# Nanobody mutants against a putative HTH-type transcriptional regulator

The target is a putative HTH-type transcriptional regulator from Actinomadura macrotermitis.

Target sequence: MVGVQDPAERLGFLLWHLSQAFNIRAEHALAPLDLTLAQNSALMVLSAHPGASGAELARRCAVTAPAMGRAVDGLVKRGLVERSPRPGSRRIIGLWITSSGVALAERAQELLESIETEILGGFSPAEREEVRRYMVRLVVGAGVYSLT

Starting nanobody, numbered sequentially along the chain: QVQLQESGGGTVQPGGSLKLSCSAAPELTSDRYVFGWFRQAPGQEREFVAGIGWGKFFTYYADSVKGRFTISRDNAMNAVYLQMNSVKAEDTAVYYCAARPRTSKRRVDEYYDYWGQGTQVTVSS

Here is the predicted structure of the unmutated complex.
């Protein structure tokens, strides 16, 4: 009657462990660039949403406002992001990616694609496309701003 | 000296499409430079339209053109393109191609180092 469900049959367990495995590999791959996962996410979002406020960036990156503030401070110090007043509202500080920020983010994305290729190494091209489609549906259903 | 040359401008009806091209001098290589498009309507300041990084992952757009315009590049031809779809009267302007070093610490939507002479786009009914 009472039994422990096989962890591999629980979607939440699978998502948690896959995310942790990806994050560990991603942190290792980005370490030579001196770039954290939060910082990489910020660069990706700012390329799509130039001039975003710190609060907007934190929401889209799914991190807390204090964590995003620390990530952005590091990016600004390195000249990868710039803070300046938004056009039309000098009370709101916008964030803009710089050209050197784009260059670093592109290098980061190449490294992250390598991790994805390793994780998907046992999948056919058709299976990879199906995984991508289902993952997009899951992310949309979960209300993730950065994909919508 | 001008090391960027725009082409493809002309007259287009509202809702129509037009593709602009930018030919970059050989020394403005895509592995060392990033490119963008700007525009200027009569009596207005030059404004950012779109930019593209040196790889395949990064394109960025002004809000006014997002979803309607697409920037792309052909590294073999050392060319940058702006596909303009669903054009509006407000898109009437001189369009400029621009470039700067990818090591630049300036915002991607700010003044660039190299500029073309521009190509006129006129949206008229």
């Amino acid at each position: 009657m009472v039994g422990v469900q096989d962890p591999a049959e629980r979607l939440g367990f699978l998502l948690w462990h896959l995310s942790q495995a990806f994050n560990i590999r991603a942190e290792h791959a980005l370490a030579p660039l001196d770039l954290t996962l939060a910082q990489n996410s910020a660069l990706m979002v700012l390329s799509a949403h130039p001039g975003a406020s710190g609060a907007e960036l934190a929401r889209r990156c799914a991190v807390t406002a204090p964590a995003m503030g620390r990530a952005v401070d590091g990016l600004v110090k390195r000249g990868l992001v710039e803070r300046s007043p938004r056009p039309g509202s000098r009370r709101i500080i916008g964030l803009w990616i710089t050209s050197s920020g784009v260059a670093l983010a592109e290098r980061a994305q190449e490294l992250l694609e390598s991790i994805e290729t390793e994780i998907l190494g046992g999948f056919s091209p058709a299976e990879r496309e199906e995984v991508r489609r289902y993952m997009v549906r899951l992310v949309v259903g979960a209300g993730v701003y950065s994909l919508t | 000296q001008v090391q960027l040359q725009e082409s493809g401008g002309g007259t287009v009806q509202p809702g129509g499409s037009l593709k602009l091209s930018c030919s970059a001098a050989p020394e403005l290589t895509s592995d060392r430079y990033v490119f963008g498009w700007f525009r200027q309507a009569p009596g207005q300041e030059r404004e950012f339209v779109a930019g593209i990084g040196w790889g395949k992952f990064f394109t960025y757009y002004a809000d006014s053109v997002k979803g309607r315009f697409t920037i792309s590049r052909d590294n073999a031809m050392n060319a940058v393109y702006l596909q303009m779809n669903s054009v509006k009267a407000e898109d009437t302007a001189v369009y400029y191609c621009a470039a700067r070093p990818r090591t630049s610490k300036r915002r991607v939507d700010e003044y660039y180092d190299y500029w073309g002479q521009g190509t006129q786009v006129t949206v008229s009914s």

All structures and binding effects described here are computed, and none has been measured.

## G53A

G53A, in CDR2 of the starting nanobody, is expected to reduce affinity. The glycine only grazes V102 and E106 on a target helix, and with alanine the complex cannot be modelled reliably. Even a methyl group may be too much here, or the loop may need a backbone shape that glycine adopts most easily. The starting design remains the current lead.

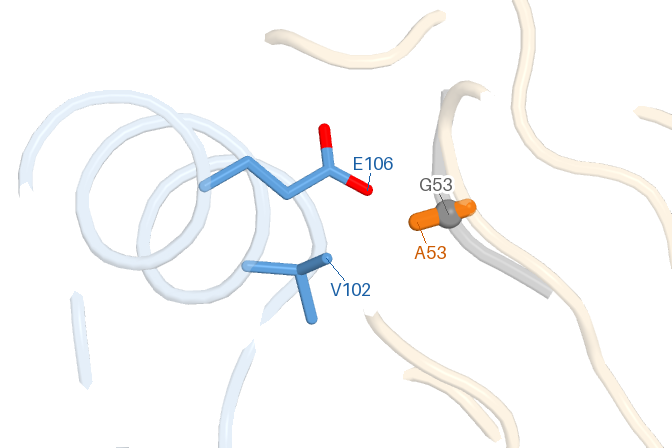
G53A near target V102 and E106, with the old side chain in gray, the new one in orange and target residues in blue. Throughout, dashed lines are the polar contacts of just the one model drawn; the description keeps to bonds found in a majority of the models.

## V34F

Predicted binding is improved by V34F in CDR1. The valine makes only marginal contact with target S99, whereas phenylalanine rests against target V102. The larger side chain probably spans a gap and buries hydrophobic surface that valine cannot reach. This mutant becomes the current lead.

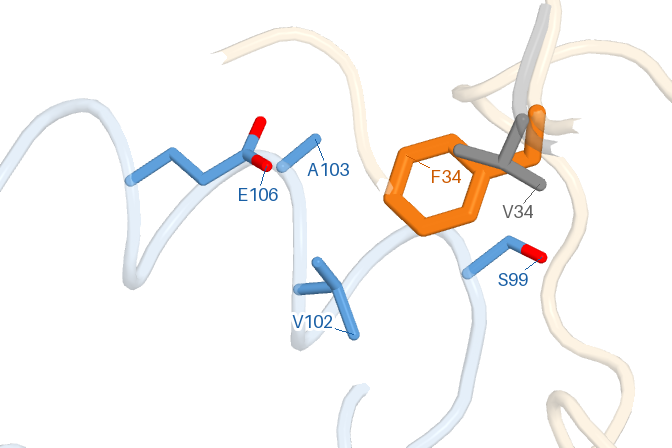
V34F with target S99, V102, A103 and E106.

## R107W

With R107W in CDR3, predicted affinity decreases sharply. The arginine lies against E82 and W96 on the target's strands and hydrogen-bonds to target S84. The mutant has no dependable binding mode. A rigid, neutral indole is probably a poor substitute for a flexible, positive side chain beside an acidic residue, so R107 stays.

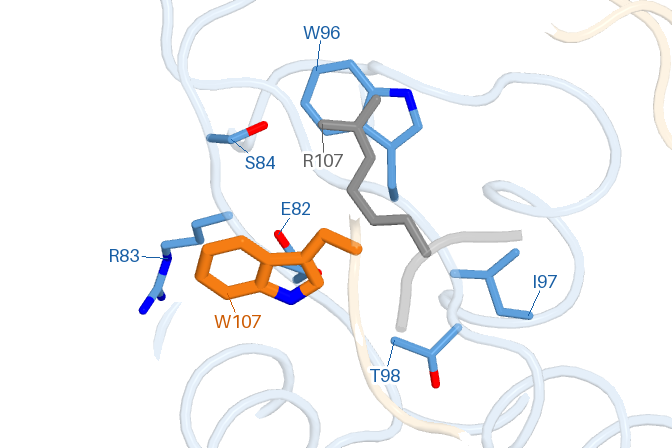
R107W laid onto the earlier design's pose, with target E82, S84, W96 and their neighbours.

## D109W

The CDR3 mutant D109W is a much poorer predicted binder than the current lead. The aspartate accepts a hydrogen bond from target W96, and replacing it leaves the placement of the nanobody uncertain. Tryptophan removes that acceptor and the negative charge while adding considerable bulk, and any of these changes could be responsible. D109 is retained.

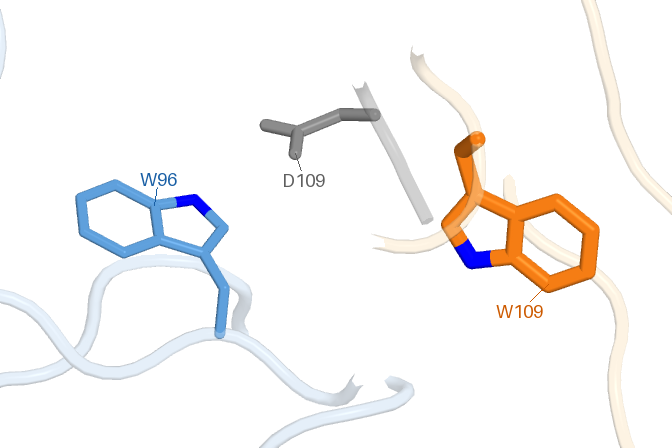
D109W beside target W96.

## F34L

F34L leaves predicted binding essentially unchanged. Leucine keeps the CDR1 contact with target V102 and also meets target S99, while binder F58 picks up a contact with target Q109. Since leucine matches phenylalanine and valine falls short, the position seems to need hydrophobic reach more than an aromatic ring. The current lead keeps F34.

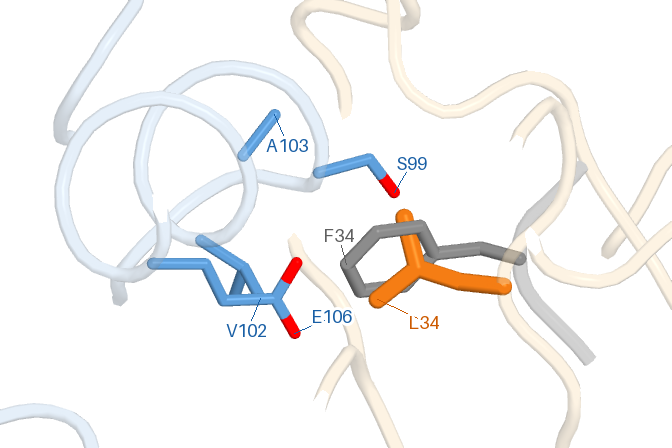
F34L with target S99, V102, A103 and E106.

## G53V

Predicted affinity is far lower with G53V. Where the CDR2 glycine sits lightly against target V102 and E106, valine gives no trustworthy model of the complex. The penalty exceeds that of alanine, which fits a tight space or a constrained backbone that tolerates a branched side chain even less. The glycine stays.

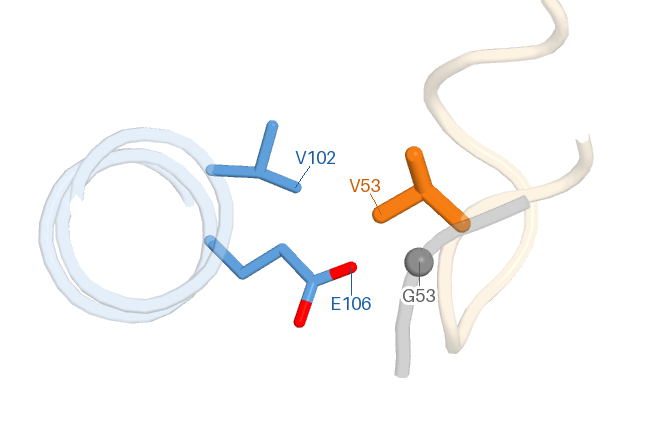
G53V near target V102 and E106.

## F58R

F58R, in CDR2, is expected to reduce affinity greatly. The phenylalanine nestles among target S47, V102, A105 and E106, and the arginine mutant cannot be positioned with confidence. Although a glutamate is nearby, the ring covers a largely uncharged patch, where burying a charge is probably costly. The mutation is dropped.

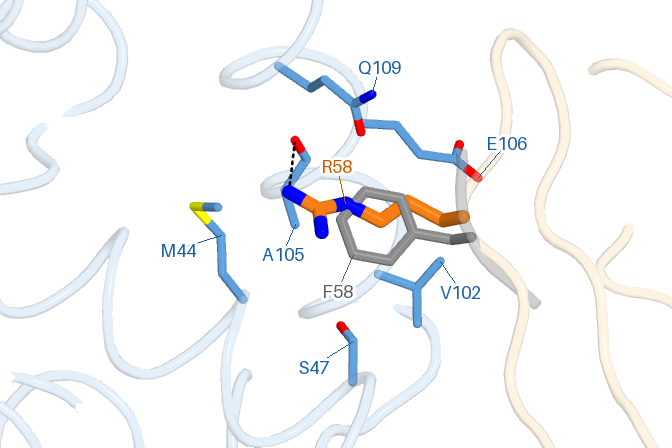
F58R with target M44, S47, V102, A105, E106 and Q109.

## R100Y and R102G

Together, R100Y and R102G in CDR3 make a much poorer predicted binder. In the current lead, R100 hydrogen-bonds to target S99, and the backbone of R102 pairs with that of target S100. No reliable complex emerges for the double mutant. Tyrosine may fit badly, glycine may loosen the loop, or the loss of positive charge may matter, but these effects cannot be separated. Neither mutation is kept.

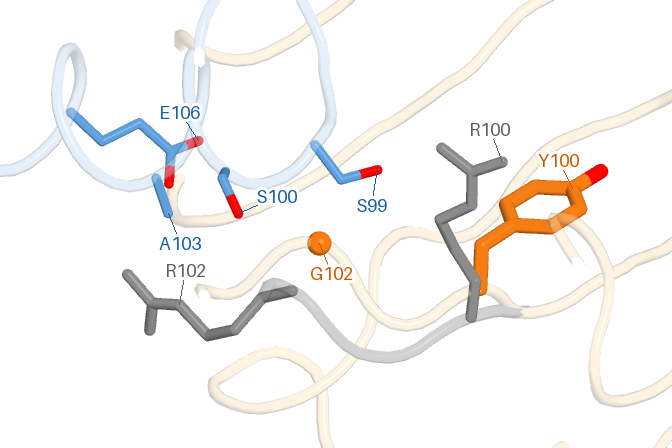
R100Y and R102G laid onto the earlier design's pose, with target S99, S100, A103 and E106.

## F58E

Predicted binding is greatly reduced by F58E. Glutamate replaces the ring that covers target S47, V102, A105 and E106, and the binding mode becomes uncertain. Repulsion from E106 may contribute, but arginine fares badly too, so the simpler inference is that this patch needs a hydrophobic partner. F58 remains.

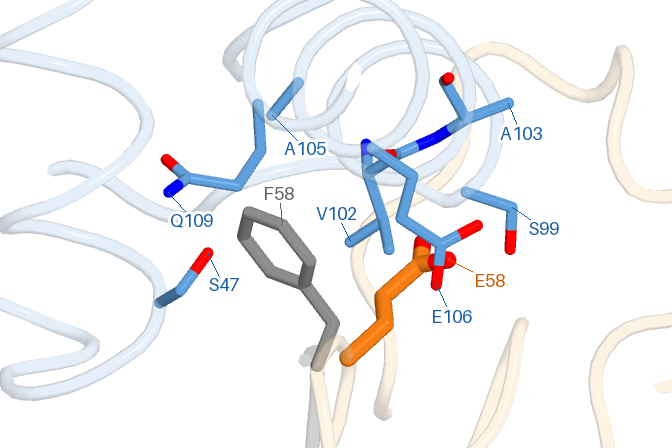
F58E laid onto the earlier design's pose, with target S47, V102, A105, E106 and nearby residues.

## W54R

Predicted affinity increases with W54R in CDR2. The tryptophan engages target E106 through a backbone hydrogen bond. Arginine preserves that bond and adds a salt bridge to target E110, and binder R102 now forms one with target E106. Positive charge appears well suited to this acidic helix face.

The gain comes despite the loss of hydrogen bonds from the binder's G55 backbone to target E106 and from binder D109 to target W96. The latter suggests that D109W suffers from more than a missing hydrogen bond. W54R joins V34F in the current lead.

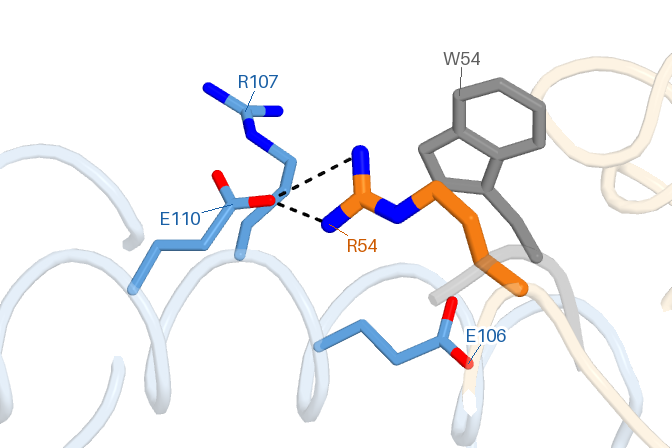
W54R with E106, R107 and E110 of the target.

## T103S

Predicted binding is about the same after T103S in CDR3. The threonine makes a backbone hydrogen bond to target S100, while serine only brushes that residue. Neither this bond nor the threonine methyl group seems essential. With no clear gain, the current lead keeps T103.

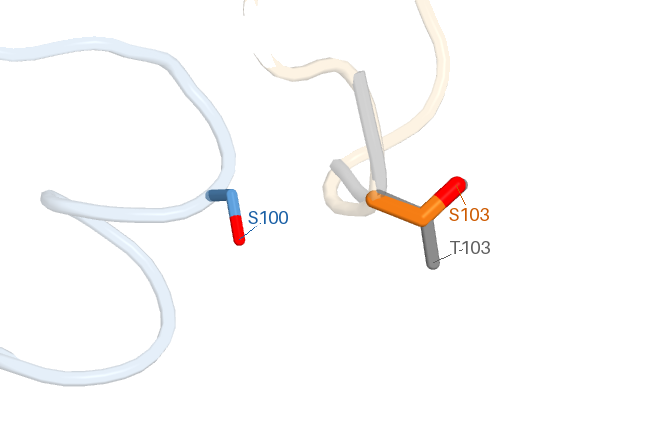
T103S beside target S100.

## R106G

The CDR3 mutation R106G lowers predicted affinity. Glycine preserves the arginine's backbone pairing with target S99, but neighbouring binder R107 loses a backbone hydrogen bond to target E82. One possible explanation is that glycine makes this stretch of the loop more flexible and therefore costlier to fix against the target. The mutation is not carried forward.

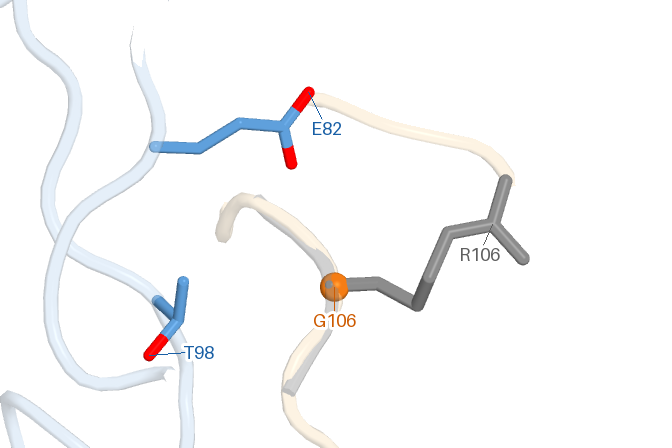
R106G with target E82 and T98.

## T103P

T103P is expected to reduce affinity severely. The threonine's backbone hydrogen bond to target S100 is part of the current lead's interface, and with proline no convincing complex is found. Serine gives up that bond at no evident cost, so the likelier problem is that proline's ring forces an unsuitable shape on CDR3. The current lead is unchanged.

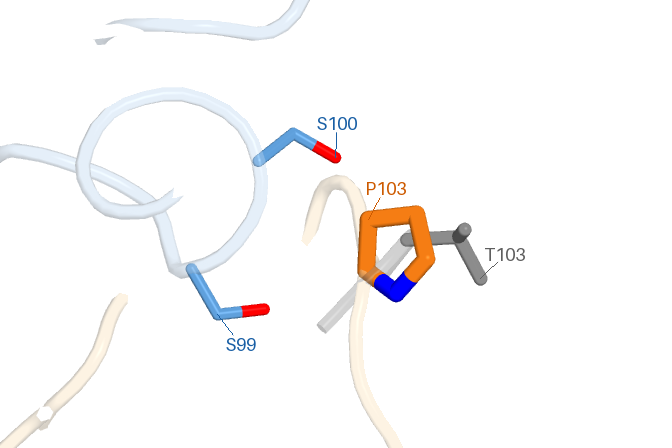
T103P with target S99 and S100.

## F35M and R100K

Combining F35M in CDR1 with R100K in CDR3 gives a better predicted binder. Position 35 has no persistent contact with the target before or after, and lysine at 100 only grazes target S99, to which arginine hydrogen-bonds. Elsewhere, salt bridges appear between binder R54 and target E106 and between binder R106 and target E82.

The mutated residues' own contacts do not explain the gain, which may come from a subtle repositioning of the loops. Neither mutation can be credited alone, and both enter the current lead.

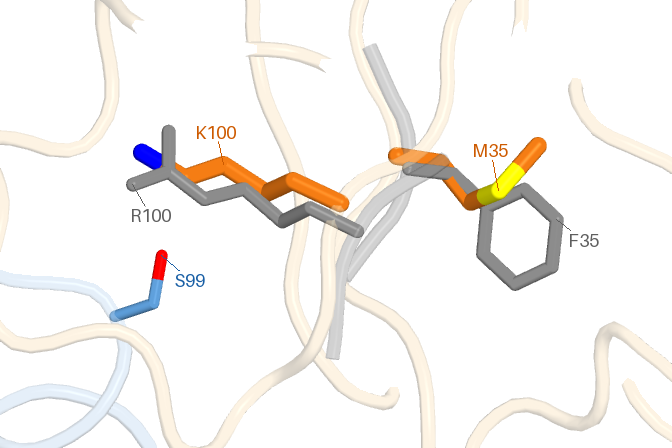
F35M and R100K, with target S99.

## R106A

Predicted affinity is higher with R106A. Alanine keeps the backbone pairing with target S99 but gives up the salt bridge to target E82. Binder R107 also loses its backbone hydrogen bond to E82, and binder V108 its contact with target T98, so the contacts do not account for the improvement.

Glycine loses the same R107 bond with the opposite outcome, although in an earlier background. A plausible reading is that alanine restrains the backbone better than glycine while sparing the loop a long, mobile side chain. This mutant becomes the current lead.

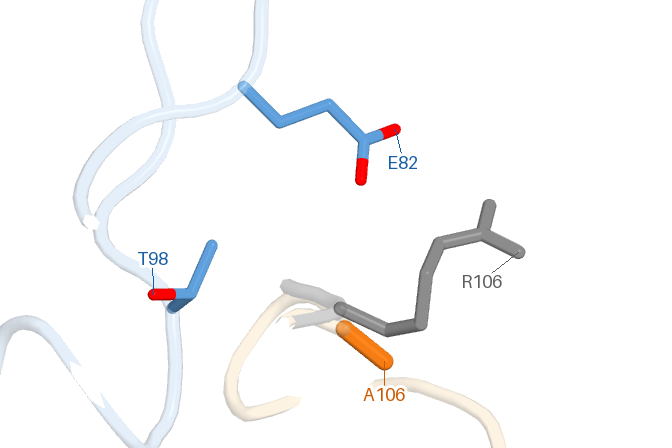
R106A with target E82 and T98.

## R102K and K105Y

Predicted binding is reduced when R102K and K105Y are made together in CDR3. Lysine at 102 keeps the backbone pairing with target S100, the contact with target A103 and the salt bridge to target E106, and it adds another hydrogen bond to S100. Tyrosine at 105 still touches target G79 and now reaches S100 too.

The losses lie in CDR2. Although binder F58 gains contact with target V102, binder K56 loses its salt bridge to target E113, and binder F57 parts from target E110 and E113. Local gains may thus come at the expense of the fit farther along the helix. The responsible mutation is unclear, and both are set aside.

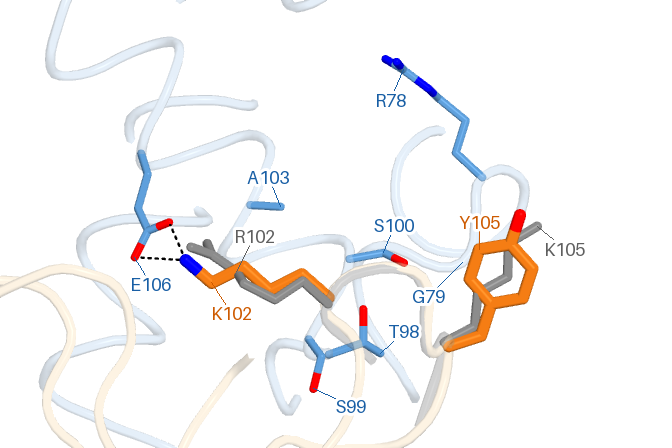
R102K and K105Y with target G79, S100, A103, E106 and nearby residues.

## R107H

R107H causes a steep decrease in predicted affinity. The arginine lies along target E82 and W96 and hydrogen-bonds to target S84, whereas the histidine mutant cannot be placed reliably. Histidine can form hydrogen bonds, but it is shorter and mostly neutral. Taken with the tryptophan result, this suggests that the site needs arginine's reach, its charge or both. R107 is kept.

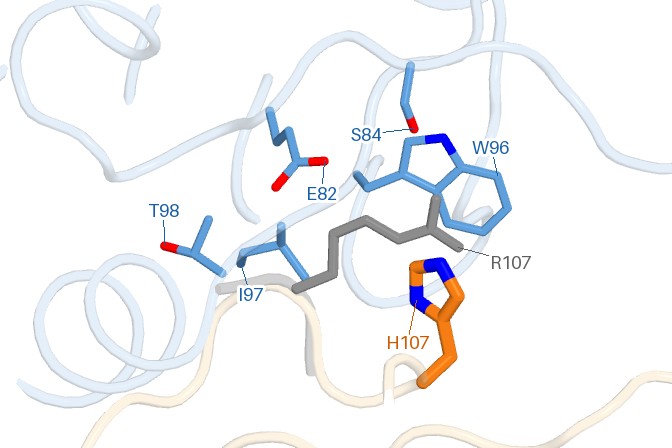
R107H laid onto the earlier design's pose, with target E82, S84, W96, I97 and T98.

## T103P with F35M, R100K and R106A present

Made on the updated current lead, T103P again gives far lower predicted affinity. Here the threonine makes only faint contact with target S100, yet proline still leaves the complex poorly defined. With so little direct contact to lose, the result supports the idea that proline distorts the loop. T103 stays.

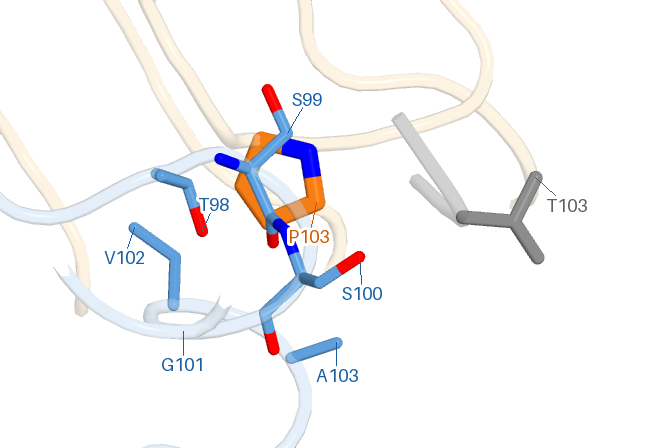
T103P laid onto the earlier design's pose, with target residues T98 through A103.

## The resulting design

The best design overall carries V34F, F35M, W54R, R100K and R106A. It is a far better predicted binder than the starting nanobody, and its interface is modelled with confidence.

Final sequence: QVQLQESGGGTVQPGGSLKLSCSAAPELTSDRYFMGWFRQAPGQEREFVAGIGRGKFFTYYADSVKGRFTISRDNAMNAVYLQMNSVKAEDTAVYYCAAKPRTSKARVDEYYDYWGQGTQVTVSS

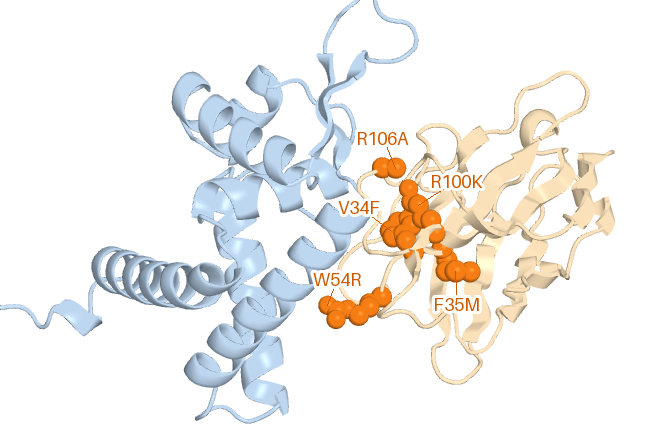
The whole final complex, with the target in pale blue, the binder in pale orange and side chains that differ from the start as orange spheres.

## What this target wants from a binder

The predictions favor hydrophobic cover around target V102 and A105. Binder position 34 does well with phenylalanine or leucine, and position 58 prefers its phenylalanine to a charge of either sign. Binder Y60, which is never varied, also contacts target S47, I97 and V102.

Along the acidic helix face formed by target E106, E110 and E113, the predictions favor positive side chains. Binder R54 pairs with E106 and E110, R102 with E106, and K56 with E113, while F57 lies against the same helix. Of these, only R54 is tested on its own.

CDR3 holds target I97, S99 and S100 largely through backbone hydrogen bonds from binder V108, A106, R102 and S104, so loop shape appears important. Alanine is preferred at binder position 106, and threonine or serine suits 103. Lysine at 100, favored in combination with M35, hydrogen-bonds to target S99 in the final model. Against target E82, S84 and W96, the predictions favor arginine at binder position 107.

The changes to avoid in the binder are alanine or valine in place of G53, a charge at 58, proline at 103, glycine at 106, tryptophan or histidine at 107, and tryptophan at 109. The pairs R100Y with R102G and R102K with K105Y are also predicted to weaken binding.